Interviewer: The target is a DUF4440 domain-containing protein from Pseudomonadota.

Target sequence: MPRHRDVIPAMSLSPLEIDELTRLEEAMWSEASRYDAAFQERRFADDFFEFGRSGRTYARAQAILPESAREVIRARLPLDALAFRRLDTHTIQVTYNSHVEYEGVVEHARRSSLWTWTEGAWVMRFHQGTPYEP

Starting minibinder: RLPRTDRIGVDIGGMSAKALLAYAEHNQPVFTSAELDEMIARIERLGVDTLSPEDRERFRALVEARLAR

All structures and all gains or losses in binding discussed here are computed predictions, unchecked by experiment.

The first step is T5R/R7W. Binder T5 rests on target V100 and hydrogen-bonds to E107 and R111, while binder R7 lies against target E50, Y58 and Q62. What happens?

Designer: The pair scores far below the starting design, which remains the parent, the design we build on. No reliable bound arrangement emerges. Extra bulk may crowd this loop, but the effects of the replacements cannot be separated.

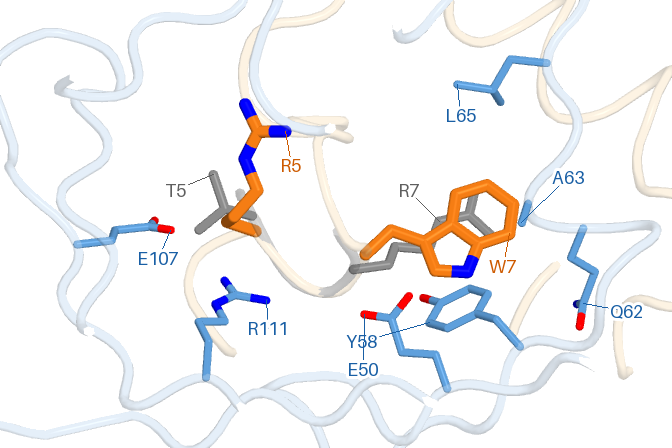
Binder T5R/R7W near target E50, Y58, Q62, E107 and R111, with old side chains gray, new ones orange and target residues blue. Only one of the repeated predictions is pictured each time, with dashes for its possible hydrogen bonds; a bond that most other predictions lack is treated as absent in the text.

Interviewer: What about T5N alone, at that threonine beside target V100, E107 and R111?

Designer: Predicted affinity decreases sharply, and the binder's placement becomes uncertain. Asparagine is also small and polar, so the site probably needs something more specific: threonine's branched shape, with a methyl group for packing next to a hydroxyl for hydrogen bonding.

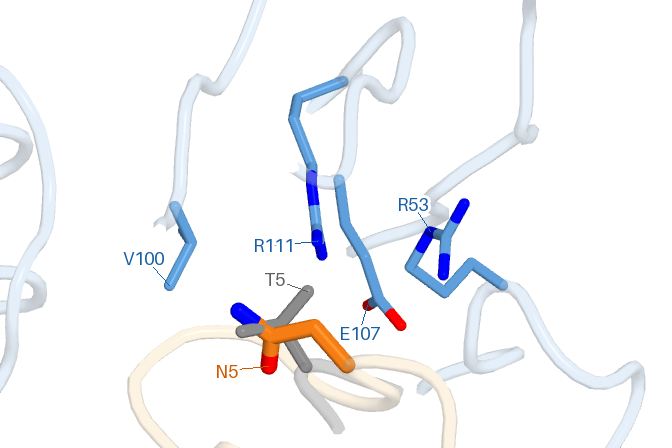
Binder T5N with target R53, V100, E107 and R111.

Interviewer: Next is D6N/I8H. Binder D6 hydrogen-bonds to target R53, S54 and Y58. Binder I8 nestles among target M28, W29, M124 and H127, its backbone bonding to R34 and E50.

Designer: Together they are predicted to destabilize the complex greatly, leaving no trustworthy contacts to read. Asparagine removes a charge that may suit the target's hydrogen-bond donors, and histidine brings a polar ring to a largely hydrophobic pocket. Either could be responsible.

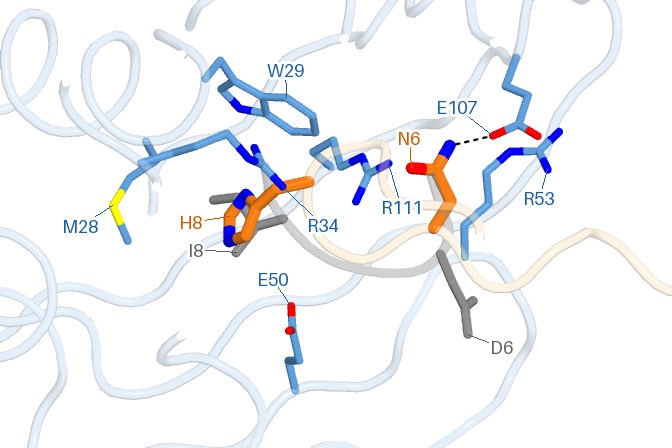
Binder D6N/I8H with target M28, W29, R34, E50 and R53.

Interviewer: In the binder's first helix, N27 only grazes target Q62 and L65. How does N27Q fare?

Designer: It scores below the parent. The longer glutamine hydrogen-bonds to the backbone of target A61 and I64, and target L65 gains contact with binder V10 while losing it with H26. Binder H26 already bonds to those same backbone positions in the parent, so glutamine may be competing with its neighbor.

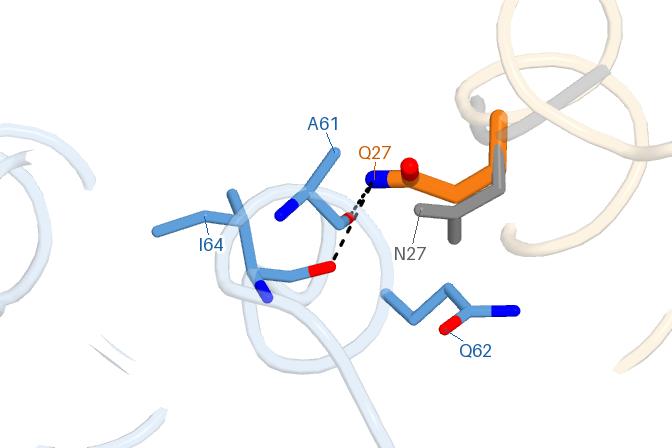
Binder N27Q near target A61, Q62 and I64, with the parent overlaid on the new pose.

Interviewer: And R4D/I8S? Binder R4 touches target Y102 and hydrogen-bonds to V100, V105 and E107, while binder I8 occupies the pocket around target W29.

Designer: By the model, this variant is much less likely to bind, and it finds no dependable position. Aspartate may be too short for arginine's contacts and may repel target E107, while serine would probably leave the pocket underfilled. Their separate costs are unknown.

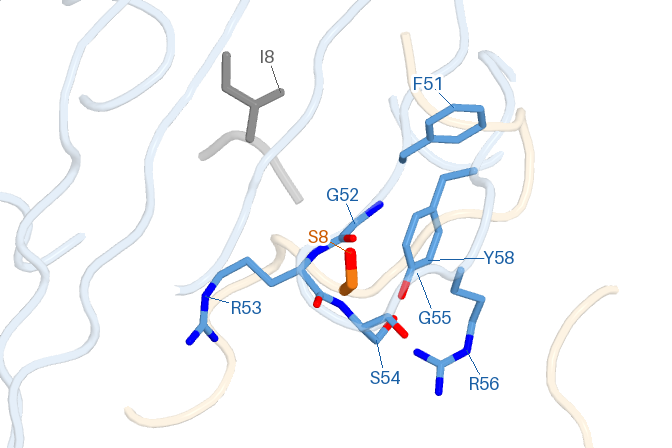
Binder I8S overlaid on the parent's pose, with target G52, R53, S54 and Y58.

Interviewer: G14A/Y23W changes a binder loop glycine that brushes target E71, R74 and Y102, and a first-helix tyrosine resting on target L65. What follows?

Designer: A large decrease in predicted affinity, with no clear docking. The loop may need glycine's backbone freedom, or tryptophan may be too large beside target L65.

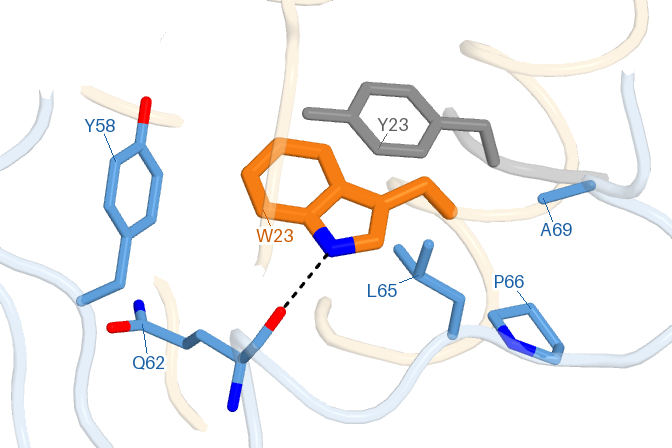
Binder Y23W with target Y58, Q62, L65, P66 and A69.

Interviewer: R7K replaces the binder arginine lying along target E50, Y58 and Q62. How does it compare?

Designer: It scores above the starting design and becomes the parent. Lysine keeps those contacts and adds a hydrogen bond to the backbone of target Q62, while binder V30 now meets target Y58. The slimmer side chain plausibly reaches that backbone more easily while retaining a positive charge near target E50.

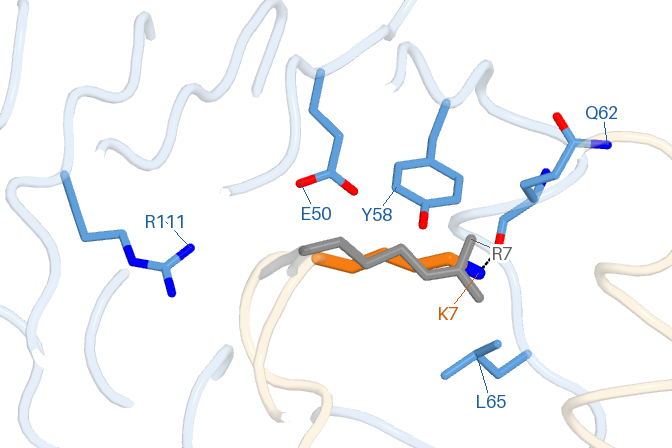
Binder R7K with target E50, Y58, Q62, L65 and R111.

Interviewer: Binder V30, in the first helix, now sits against target R56, Y58 and Q62, with a backbone hydrogen bond to R56. What does V30D do?

Designer: It is predicted to destabilize the complex severely, and the binder cannot be placed reliably. Despite the target arginine nearby, trading a nonpolar surface for a partly buried charge probably costs too much.

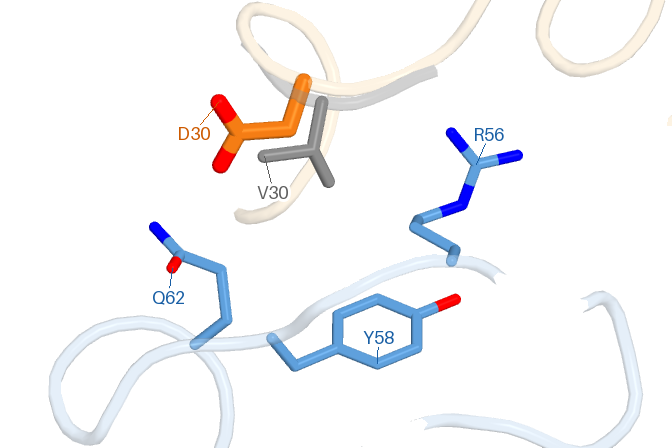
Binder V30D overlaid on the parent's pose, with target R56, Y58 and Q62.

Interviewer: And V30T, at the same valine against target R56, Y58 and Q62?

Designer: That also falls far below the parent. Threonine merely skims target A61 and Q62, and the interface shifts. Binder K7 and H26 stop packing against target Q62, binder S16 and A19 replace M15 at target E71, and binder D11 approaches the like-charged target E107. Since threonine nearly matches valine's shape, both replacements suggest that this position needs to be nonpolar.

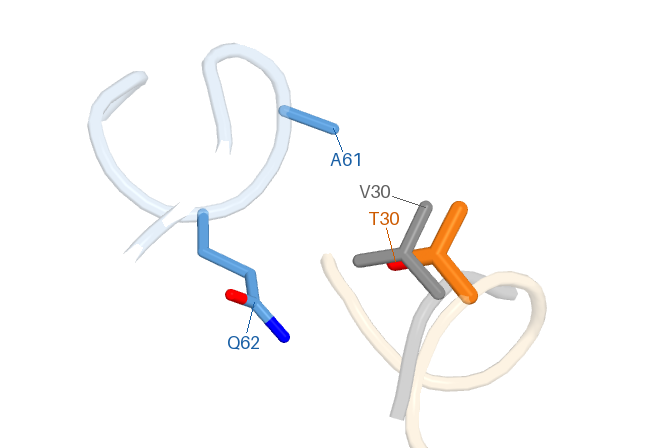
Binder V30T near target A61 and Q62, with the parent overlaid on the new pose.

Interviewer: On the same helix, binder H26 hydrogen-bonds to the backbone of target A61 and I64 and touches Q62, L65 and P66. What about H26Y?

Designer: Binding becomes much less likely by the model, which offers no convincing complex. Tyrosine is longer and lacks histidine's ring nitrogens, so it probably cannot make those bonds within the same space.

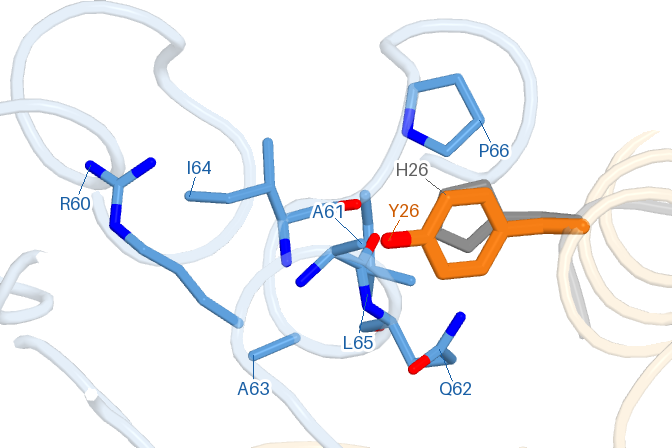
Binder H26Y overlaid on the parent's pose, with target A61, Q62, I64, L65 and P66.

Interviewer: Now K7Q/A34P. Binder K7 contacts target E50, Y58 and Q62, whereas A34, in the binder's second helix, has no lasting target contact.

Designer: Predicted affinity drops steeply. Glutamine keeps the contacts with target E50 and Y58 and the bond to the Q62 backbone, but no longer packs against Q62. Proline makes no steady contact. Binder T5 gains contacts with target W29 and R111, but binder V30 loses target Q62, and binder E35 loses its salt bridge to target R56. Proline might disturb the helix next to E35, though this step does not isolate it.

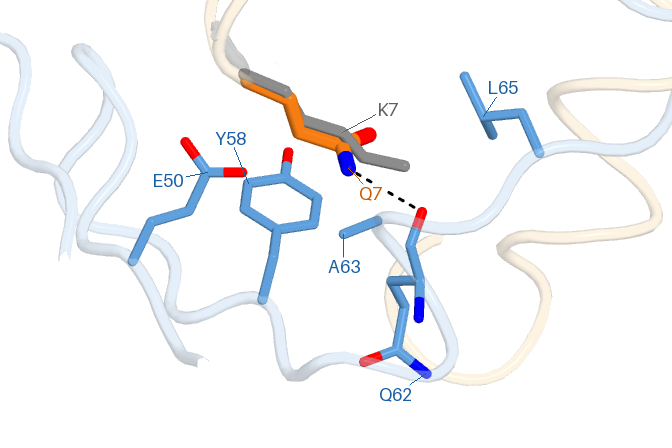
Binder K7Q with target E50, Y58, Q62, A63 and L65.

Interviewer: K7G/A19G changes that lysine again, along with a first-helix alanine touching target A69. What is the result?

Designer: It scores far below the parent. The backbones of binder G7 and D6 bond to target R111, but lysine's contacts vanish, and binder G19 hardly reaches target S68 and A69. Binder H26 and V30 lose contacts too. Lost packing and added flexibility at either glycine could explain it.

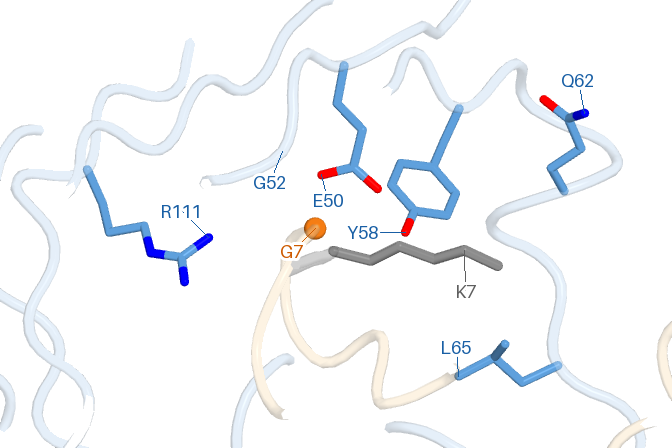
Binder K7G with target E50, Y58, Q62 and R111.

Interviewer: What about K7Q/S33D? Binder K7 lies along target E50, Y58 and Q62, and binder S33, in the second helix, has no consistent partner on the target.

Designer: Predicted affinity increases, and this becomes the parent. Glutamine again touches target E50 and Y58 and bonds to the Q62 backbone. Binder T5 adds a hydrogen bond to target R111, binder N27 meets target Q62, and this time binder E35 keeps its salt bridge. Aspartate has no steady contact, so contacts do not explain its role, though it may stabilize the start of its helix. Neither replacement earns the credit alone, but the contrast with K7Q/A34P shows that the accompanying change matters.

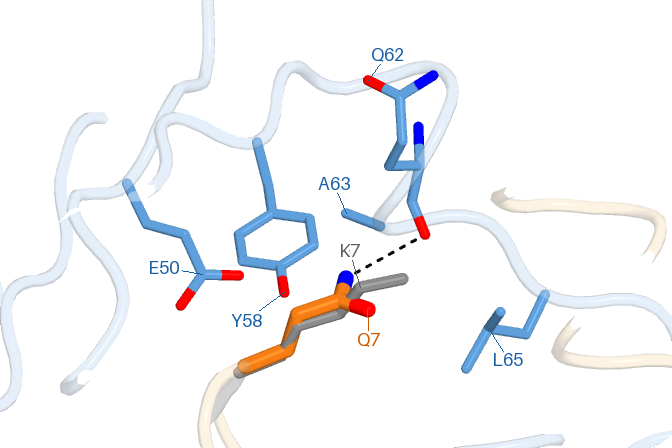
Binder K7Q beside target E50, Y58, Q62, A63 and L65.

Interviewer: D6S/I8N returns to the binder aspartate bonded to target R53, S54 and Y58, and the isoleucine beside target M28 and W29. How does it do?

Designer: The model makes it far less likely to bind and leaves its position unresolved. Serine may not sustain aspartate's hydrogen bonds, and asparagine probably suits the hydrophobic pocket poorly. Again, the effects are entangled.

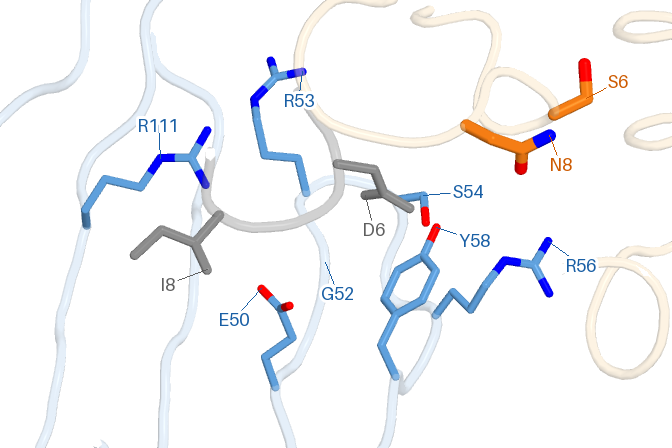
Binder D6S/I8N overlaid on the parent's pose, with target E50, R53, S54 and Y58.

Interviewer: And E35P, at the binder's second-helix glutamate that pairs with target R56?

Designer: Strong destabilization is predicted, with no credible bound structure. Proline removes the charge and lacks the backbone hydrogen that helices use for bonding, so the cause could be the missing salt bridge, a distorted helix or both.

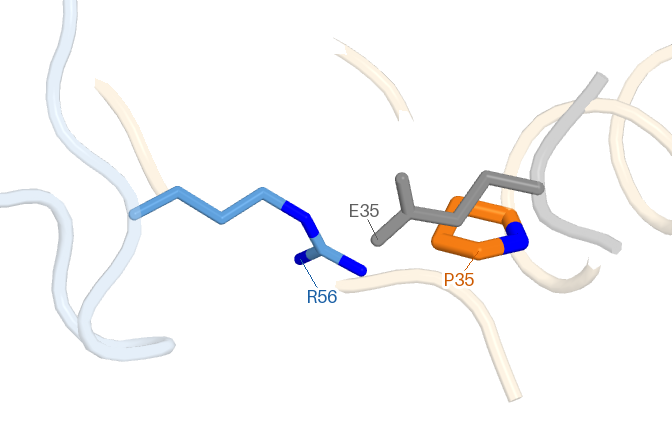
Binder E35P with target R56.

Interviewer: A19D replaces the binder alanine resting against target A69. What happens there?

Designer: It scores below the parent, which is kept. Aspartate sits close to target E71, and the like charges probably repel. Binder H26 gains a bond to the target Q62 backbone, but binder S16 loses its bond to target E71, and binder N27 and V30 lose packing against target Q62 and R56, respectively.

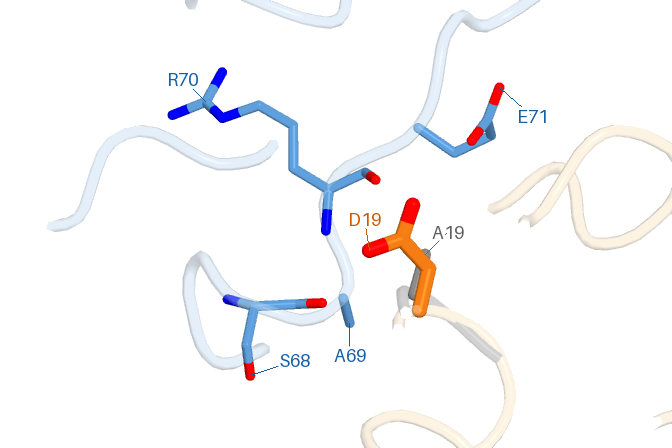
Binder A19D with target S68, A69, R70 and E71.

Interviewer: Which design comes out best overall?

Designer: The one carrying R7Q/S33D, reached through R7K and then K7Q/S33D. It scores far above the start, and its interface is predicted with confidence.

Final minibinder: RLPRTDQIGVDIGGMSAKALLAYAEHNQPVFTDAELDEMIARIERLGVDTLSPEDRERFRALVEARLAR

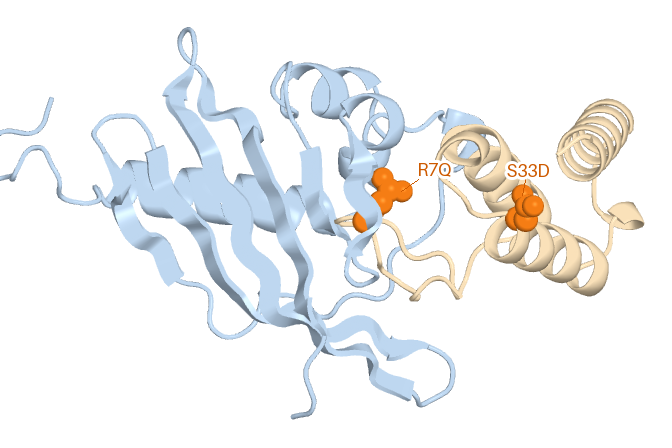
The whole final complex, with the target pale blue, the binder pale orange and the changed binder side chains Q7 and D33 as orange spheres.

Interviewer: What does this target want from a binder?

Designer: The predictions favor a closely fitted loop near the binder's N-terminus. It places R4 against target V100 and Y102, a small branched T5 by target E107 and R111, an acidic D6 bonded to target R53, S54 and Y58, and a hydrophobic I8 among target M28, W29, M124 and H127. The evidence for binder R4, D6 and I8 comes only from contacts and paired replacements. At binder position 7, they favor a slender, flexible hydrogen-bond donor that reaches the target Q62 backbone: lysine, or glutamine together with D33.

Along the helices, they favor a small, uncharged A19 against target A69, H26 bonded to the backbone of target A61 and I64, a nonpolar V30 against target R56 and Q62, and an acidic E35 paired with target R56. They disfavor polar side chains at binder positions 8 and 30, negative charge near target E71, larger residues at binder positions 26 and 27, and proline early in the second helix. An added hydrogen bond is no guarantee of higher predicted affinity when existing contacts are lost along with it.